# Substitutions in a nanobody against a gamma-butyrobetaine hydroxylase-like domain

The target is a gamma-butyrobetaine hydroxylase-like N-terminal domain-containing protein from Ignavibacteria.

Target sequence: MLPITIKVKEGKFLFVEWDDKTTNAIKLKNLRHFCPCASCKSDREQYSKSYIPIFNDDQVTLSDIEVIGHYAVKIIWKDGHAAGIYEFGFLKQLSDKNQK

Starting nanobody, numbered sequentially along the chain: QVQLVESGGGLVQAGGSLRLSCAASGSDLKATYDGWYRQAPGKQRDFLAVIYKDGTEEYADSVKGRFTISRDNAKNTAYLQMNSLKVEDTAVYYCAAYFSGFTIKLYWGQGTQVTVSS

A model of the two together, with the target as the first chain:
């Protein structure tokens, strides 16, 4: 399974079209909140499941995207955070979770 | 605009060799993924080989030991060396690539025909 297109829509969503013609839209806030890097994961484990983070604009604005290997994308945020490697299956999960 | 152009296809006898090239133009960015696929008439497009930005290679079982992928980063060109060709390798061969950037898109070449005769 490969992404055909990954782009930001409306300054708010990461839009992904996959090679099976399905699509996902992931709120940038959720993409950042659920960053899979060790630091972000550790931070989430300290808070309750109902915690809703407040991010500044730079924390939820993409600077760059890189396809890593054949299985993931690396997201580089405008605030300089770039430690998140998001596996393709995880990206689909974030969309399916339908965060509010 | 990024374009991928395949070359090196043609007619070859079984047991022969061909080298396919995939040249990228219209981008100052280096590829992070270069892949080769093929599609025979009435079949789905099959994965053959990929080379990643870090130089790691992966191959489909059907071509291991016969096909070798490589890349020349200075020329922004990927290659597929195909040896010991079989009639079953007859297909249109496509290259595919990703580049780093703010928008990621999978680019496909137009395809090049490889025909292997007995």

Nothing here was measured: all structures and effects on binding are predictions.

## Step 1: Y52D

The binder's Y52, in CDR2, lay against G69 in a target loop. With aspartate there, predicted affinity rose sharply, and the variant became the template, the design on which subsequent substitutions were made.

D52 had no stable target contact, although the neighboring K53 now packed against target E66. The benefit may have come from removing a bulky ring beside the loop, letting the binder settle more comfortably.

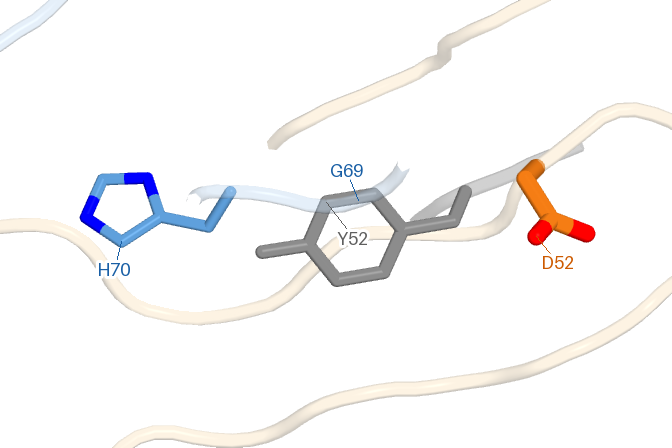
Y52D near target G69 and H70, with the old side chain in gray, the new one in orange and target residues in blue. Only one of the repeated predictions is pictured each time, with dashes for its possible hydrogen bonds; only those that persist from model to model count as bonds in the text.

## Step 2: K105Q

K105, in CDR3, only grazed target I4. Glutamine was expected to leave binding about the same, so the template was unchanged.

Q105 hydrogen-bonded to target T5 and the backbone of I4. An amide suits such partners, but exposed hydrogen bonds often just replace bonds to water, which could explain the lack of gain.

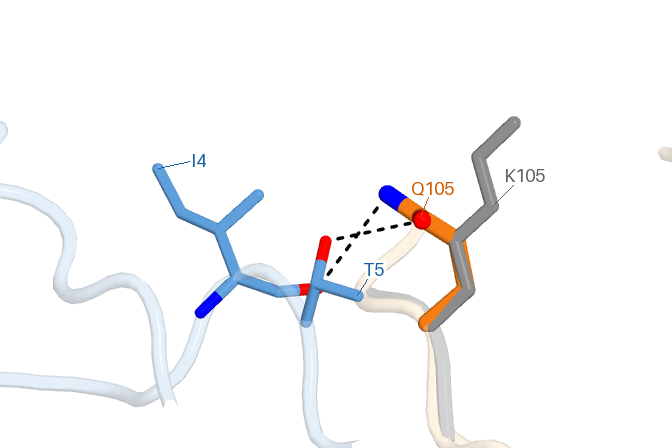
K105Q with target I4 and T5.

## Step 3: Y33E, S100Y and I104L

Y33, in CDR1, rested on target G69 and H70. In CDR3, S100 brushed target I65, while I104 packed against I6 and I65 and shared a backbone hydrogen bond with I6. The combination was predicted to bind worse and was dropped.

E33 packed on target V67 and G69 and bonded to the G69 backbone. Y100 covered target D64 and I65 and bonded to the backbone of I65 and E66. L104 kept its hold on target I6 but traded I65 for V67. Elsewhere, binder Y37 lost target L2, and binder F102 lost V8 and L62. Those hydrophobic losses perhaps outweighed the additions.

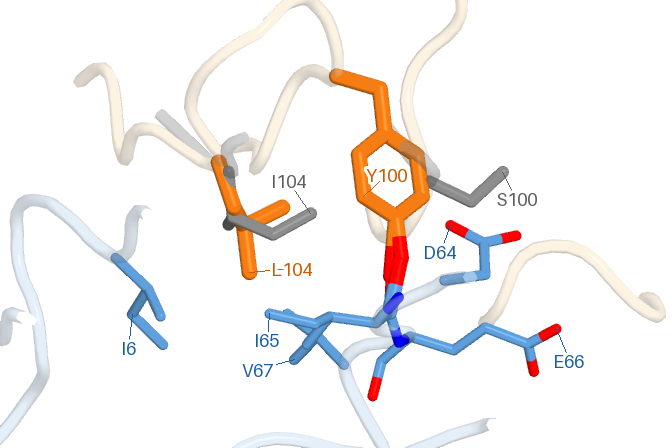
I104L and S100Y with target I6, D64, I65, E66 and V67.

## Step 4: V50L, Y98I and T103W

V50, in CDR2, scarcely reached target G69. In CDR3, Y98 packed against target P3 and V67 and hydrogen-bonded to the P3 backbone, while T103 leaned on target K7. This set was expected to hurt badly and was not kept.

No reliable bound arrangement emerged. Isoleucine offers neither tyrosine's flat ring nor its hydroxyl, making position 98 a suspect, but the two larger side chains could also have crowded the interface.

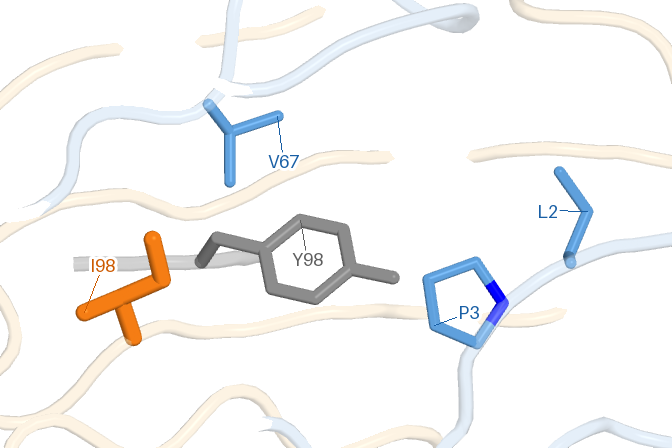
Y98I with target L2, P3 and V67.

## Step 5: Y33E, S100Y and K105Q

Binder Y33 again started against target G69 and H70, with S100 and K105 only just reaching I65 and I4, respectively. This variant was predicted to bind better and became the template.

E33 packed on target V67 and made a backbone hydrogen bond to H70. Y100 lay on target E66 and bonded to the V67 backbone, and Q105 both packed on and bonded to T5. Target H70 left binder F47 and engaged Y37, V50 and Y98, while the binder's Y37 lost target L2 and its K53 stopped packing on E66.

Compared with step 3, this design retained I104 and added Q105, so the value of E33 and Y100 apparently depended on their company.

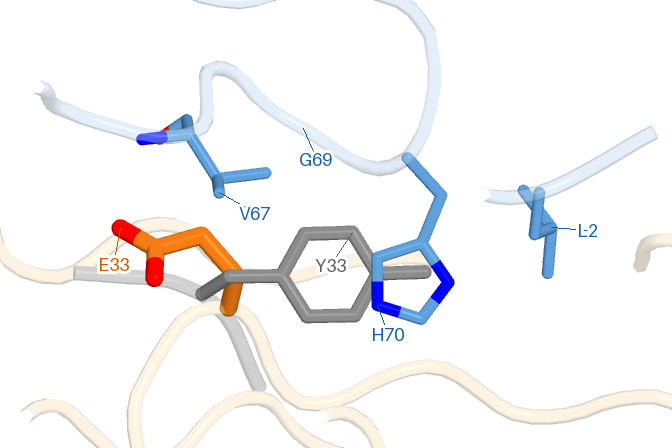
Y33E with target L2, V67, G69 and H70.

## Step 6: V50I, D52G and L106D

Binder V50 now packed against target G69 and H70, and D52 bonded to the G69 backbone. L106, in CDR3, packed on target L2 and I4 and paired its backbone with I4. Predicted affinity fell steeply, and the template stayed.

The complex could not be modelled with confidence. Putting a carboxylate against two hydrophobic residues was a likely liability, though the CDR2 substitutions may have contributed.

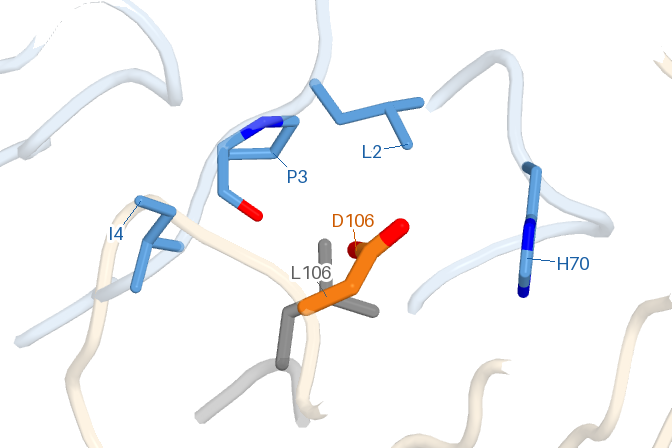
L106D, overlaid on the template's pose, with target L2, P3, I4 and H70.

## Step 7: K53R, Y100L and I104V

Binder K53 made only marginal contact with target E66. Y100 lay on that glutamate and bonded to the target's V67 backbone, and I104 held target I6 and I65. The result was expected to be a much weaker binder and was set aside.

R53 packed on target E66, and V104 kept the isoleucine's contacts while adding V67. L100, however, had no lasting contact, and binder Y98 stopped packing on target P3, among other shifts. Losing the tyrosine at 100 plausibly mattered, although it was not isolated here.

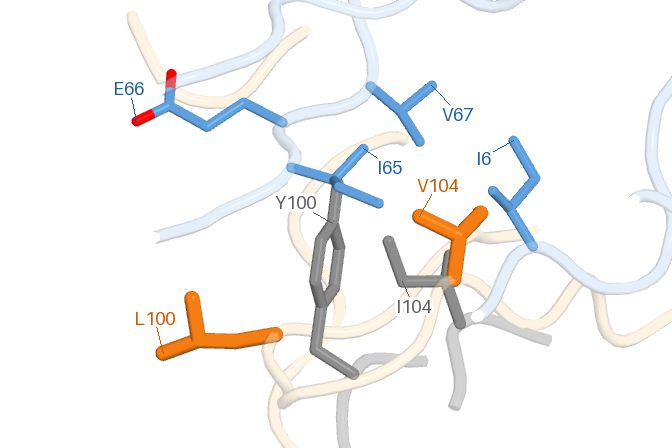
I104V and Y100L with target I6, I65, E66 and V67.

## Step 8: K53Y, Y98W and Y100K

Binder K53 lightly touched target E66, Y98 engaged P3, V67 and H70, and Y100 engaged E66 and V67. Together, the substitutions were predicted to impair binding severely, and none was retained.

Y53 found no stable partner. W98 still packed on target P3 and V67 but lacked the hydrogen bond to P3, and several binder contacts with target H70 disappeared. K100 formed a salt bridge with target D64 and bonded to the I65 backbone, which seemingly could not make up for the losses.

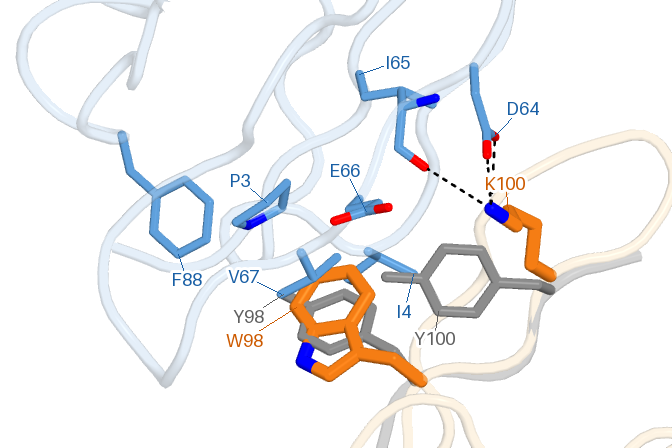
Y98W and Y100K with target P3, I4, D64, I65, E66, V67 and F88.

## Step 9: T32Q

T32, in CDR1, had no persistent contact with the target. Glutamine was expected to hurt binding, so threonine stayed.

Q32 did not engage the target either. Binder Q105 gained a bond to the target's I4 backbone and stopped packing on T5, but these small shifts do not explain the decline.

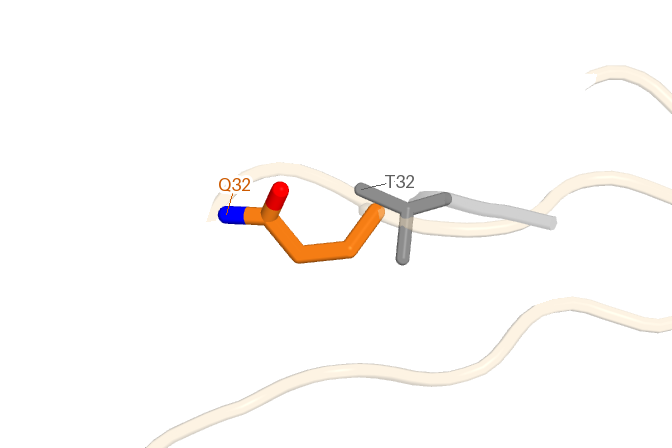
T32Q, with no target residue close enough to be drawn.

## Step 10: V50I, A96S and Q105P

Binder V50 sat against target G69 and H70. In CDR3, A96 just reached H70, and Q105 packed on and bonded to target T5. The variant was predicted to bind far worse and was discarded.

Its position on the target was uncertain. Proline lacks a backbone NH and restricts the chain, so it may have distorted the stretch between binder residues 104 and 106, which both paired with the target's strand. The other substitutions could share the blame.

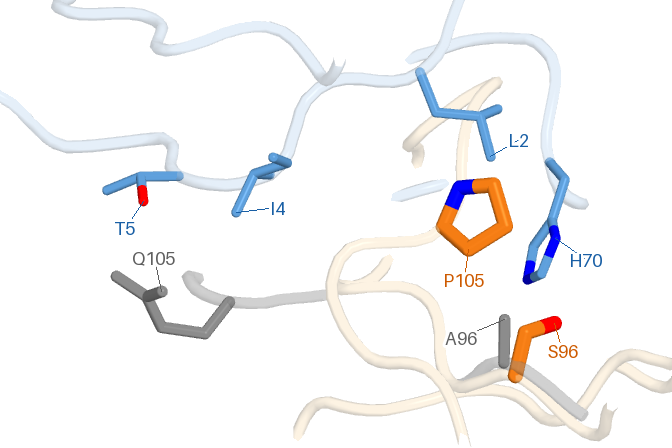
Q105P and A96S, overlaid on the template's pose, with target L2, I4, T5 and H70.

## Step 11: D52Y, Y98F and Q105M

Each original binder residue made a hydrogen bond: D52 to the target's G69 backbone, Y98 to the P3 backbone, and Q105 to T5. Y98 also packed on target P3, V67 and H70. Predicted affinity dropped a long way, leaving the template in place.

No dependable pose was found. The set reversed step 1 and removed both the hydroxyl at 98 and the amide at 105, giving several possible causes.

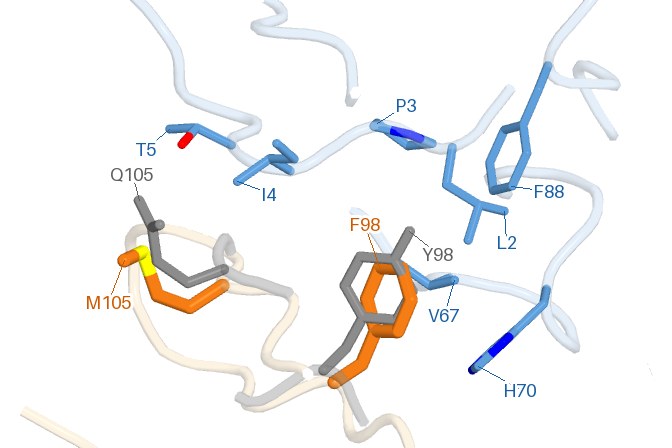
Y98F and Q105M, overlaid on the template's pose, with target L2, P3, I4, T5, V67, H70 and F88.

## Step 12: I104L

Binder I104 packed against target I6 and I65 and paired its backbone with I6. On its own, leucine was predicted to impair binding and was not adopted.

As in step 3, L104 kept target I6 and exchanged I65 for V67. Binder D52 lost its bond to target G69, and Q105 gave up packing on T5 while bonding to the I4 backbone. Leucine's different branching may have fitted this template less well.

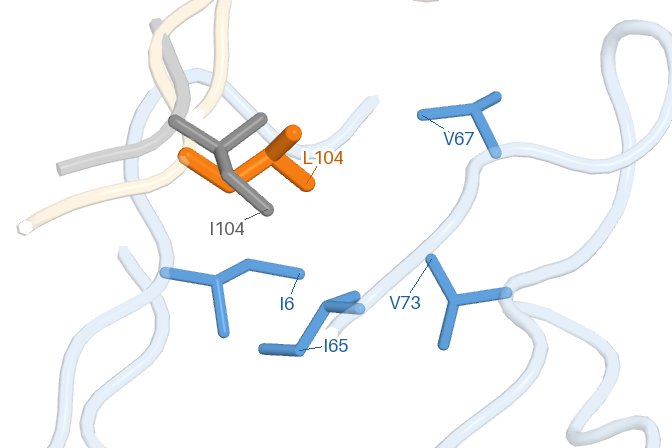
I104L with target I6, I65, V67 and V73.

## Step 13: T32Q, F102G and I104L

Neither T32 nor CDR3's F102 had a stable target contact in this template, while I104 held target I6 and I65. The trio was predicted to improve binding and became the template.

Q32 now bonded to the target backbone at I65 and V67 and packed on E66. G102 had no steady contact, and L104 packed on target I6 and V67. Binder E33 bonded to the target's G69 backbone and Y37 regained L2, while target H70 moved from binder E33, Y37 and V50 to F47.

T32Q and I104L had each been unfavorable alone. Glycine may have let CDR3 adjust to accommodate them, but F102G was never tried alone, so the gain belongs to the combination.

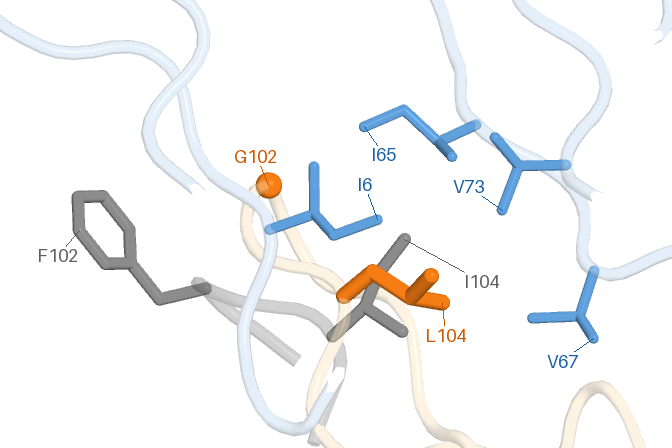
I104L and F102G with target I6, I65, V67 and V73.

## Step 14: E33Y, V50I and Y100I

Binder E33 packed on target V67 and G69 and bonded to the G69 backbone. V50 touched target G69, and Y100 now covered D64 and I65. This variant was expected to be a far weaker binder and was dropped.

Y33 and I50 preserved the packing, but the bond from position 33 was gone, and I100 reached only target I65. Those two losses may account for part of the decline.

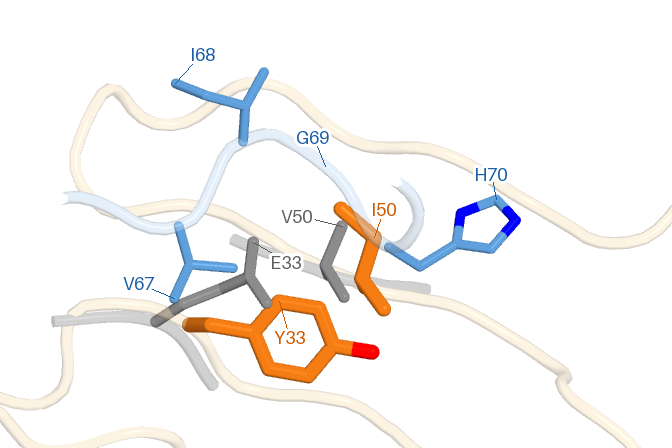
E33Y and V50I with target V67, I68, G69 and H70.

## Step 15: Y98K

Binder Y98 packed against target P3 and V67 and bonded to the P3 backbone. Lysine alone was predicted to bind much worse, so tyrosine remained.

The variant had no convincing bound pose. A flexible, charged chain was probably a poor replacement for a ring resting on proline and valine. This was the most direct evidence for the importance of Y98.

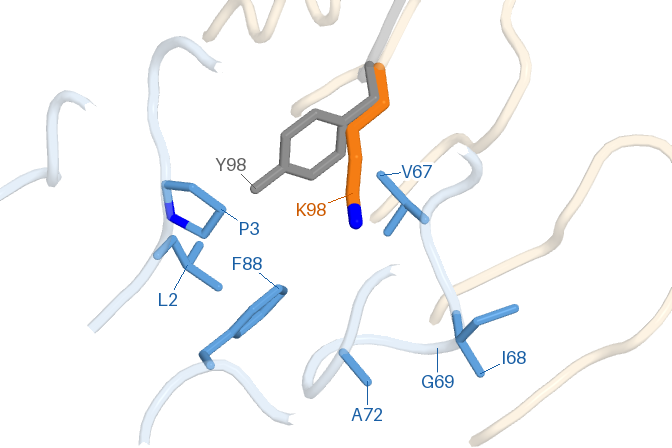
Y98K, overlaid on the template's pose, with target L2, P3, V67, I68, G69, A72 and F88.

## Step 16: Y100H

Binder Y100 lay across target D64 and I65. Predicted affinity fell with histidine, which was not carried forward.

H100 kept target I65 but lost D64, as isoleucine had in step 14. The smaller ring probably covered too little of the strand.

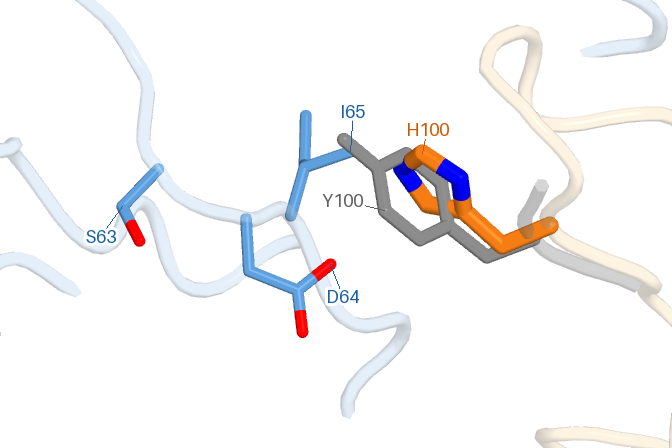
Y100H with target S63, D64 and I65.

## Step 17: Q32F, Y98L and L104M

Binder Q32 bonded to the target backbone at I65 and V67 and packed on E66. Y98 held target P3 and V67, and L104 held I6 and V67. The set was expected to hurt greatly, and the template stood.

No trustworthy complex was obtained. Phenylalanine and leucine cannot form side-chain hydrogen bonds, so the polar anchors at 32 and 98 were likely both lost. The effect of methionine could not be separated out.

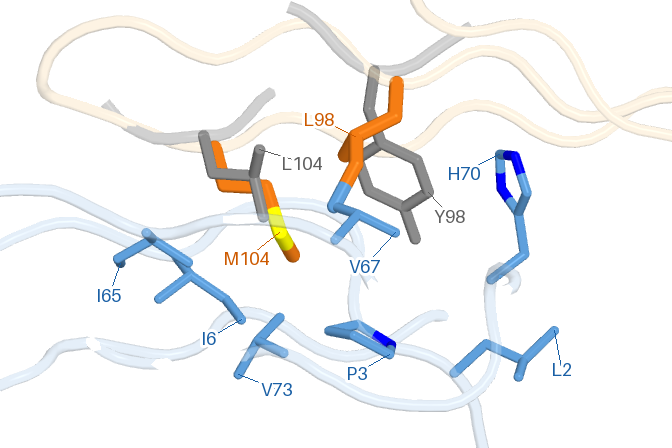
L104M and Y98L with target L2, P3, I6, I65, V67, H70 and V73.

## What the target wants from a binder

The best design came from step 13 and carried T32Q, Y33E, Y52D, S100Y, F102G, I104L and K105Q. It was predicted to bind far better than the starting nanobody, with a confidently modelled interface.

Final sequence: QVQLVESGGGLVQAGGSLRLSCAASGSDLKAQEDGWYRQAPGKQRDFLAVIDKDGTEEYADSVKGRFTISRDNAKNTAYLQMNSLKVEDTAVYYCAAYFYGGTLQLYWGQGTQVTVSS

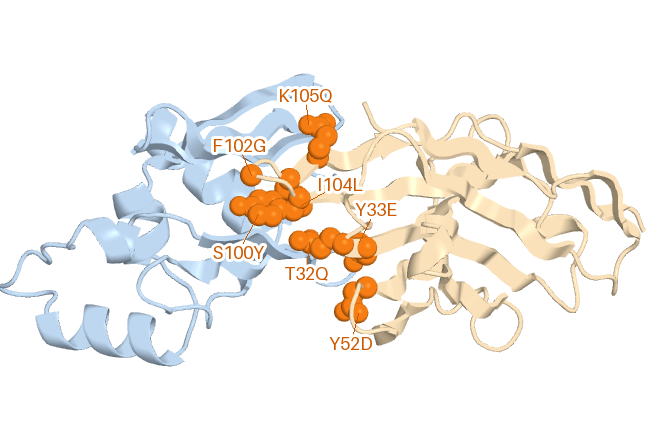
The whole final complex, with the target in pale blue, the binder in pale orange and side chains that differ from the start as orange spheres.

The predictions favored a CDR3 that paired its backbone with target I4 and I6, with aliphatic side chains at binder positions 104 and 106 covering target L2, I4, I6 and V67. Whether isoleucine or leucine suited 104 depended on the other substitutions. Between them, Q105 bonded to target T5, though it was neutral alone.

They also favored tyrosine at binder position 98, against target P3 and V67, since every variant replacing it fared far worse. At 100, tyrosine spanned target D64 and I65 and outperformed histidine. Binder Q32 and E33, both gained only in combinations, supplied hydrogen bonds to the target backbone at I65, V67 and G69, and K53 formed a salt bridge with target E66. At 52, aspartate was strongly preferred to tyrosine despite making no steady contact in the final model.

The predictions argued against lysine at binder position 98 and tyrosine at 52. With less certainty, because they appeared only in combinations, they also disfavored a charge at 106, proline at 105 and anything larger than valine at 50.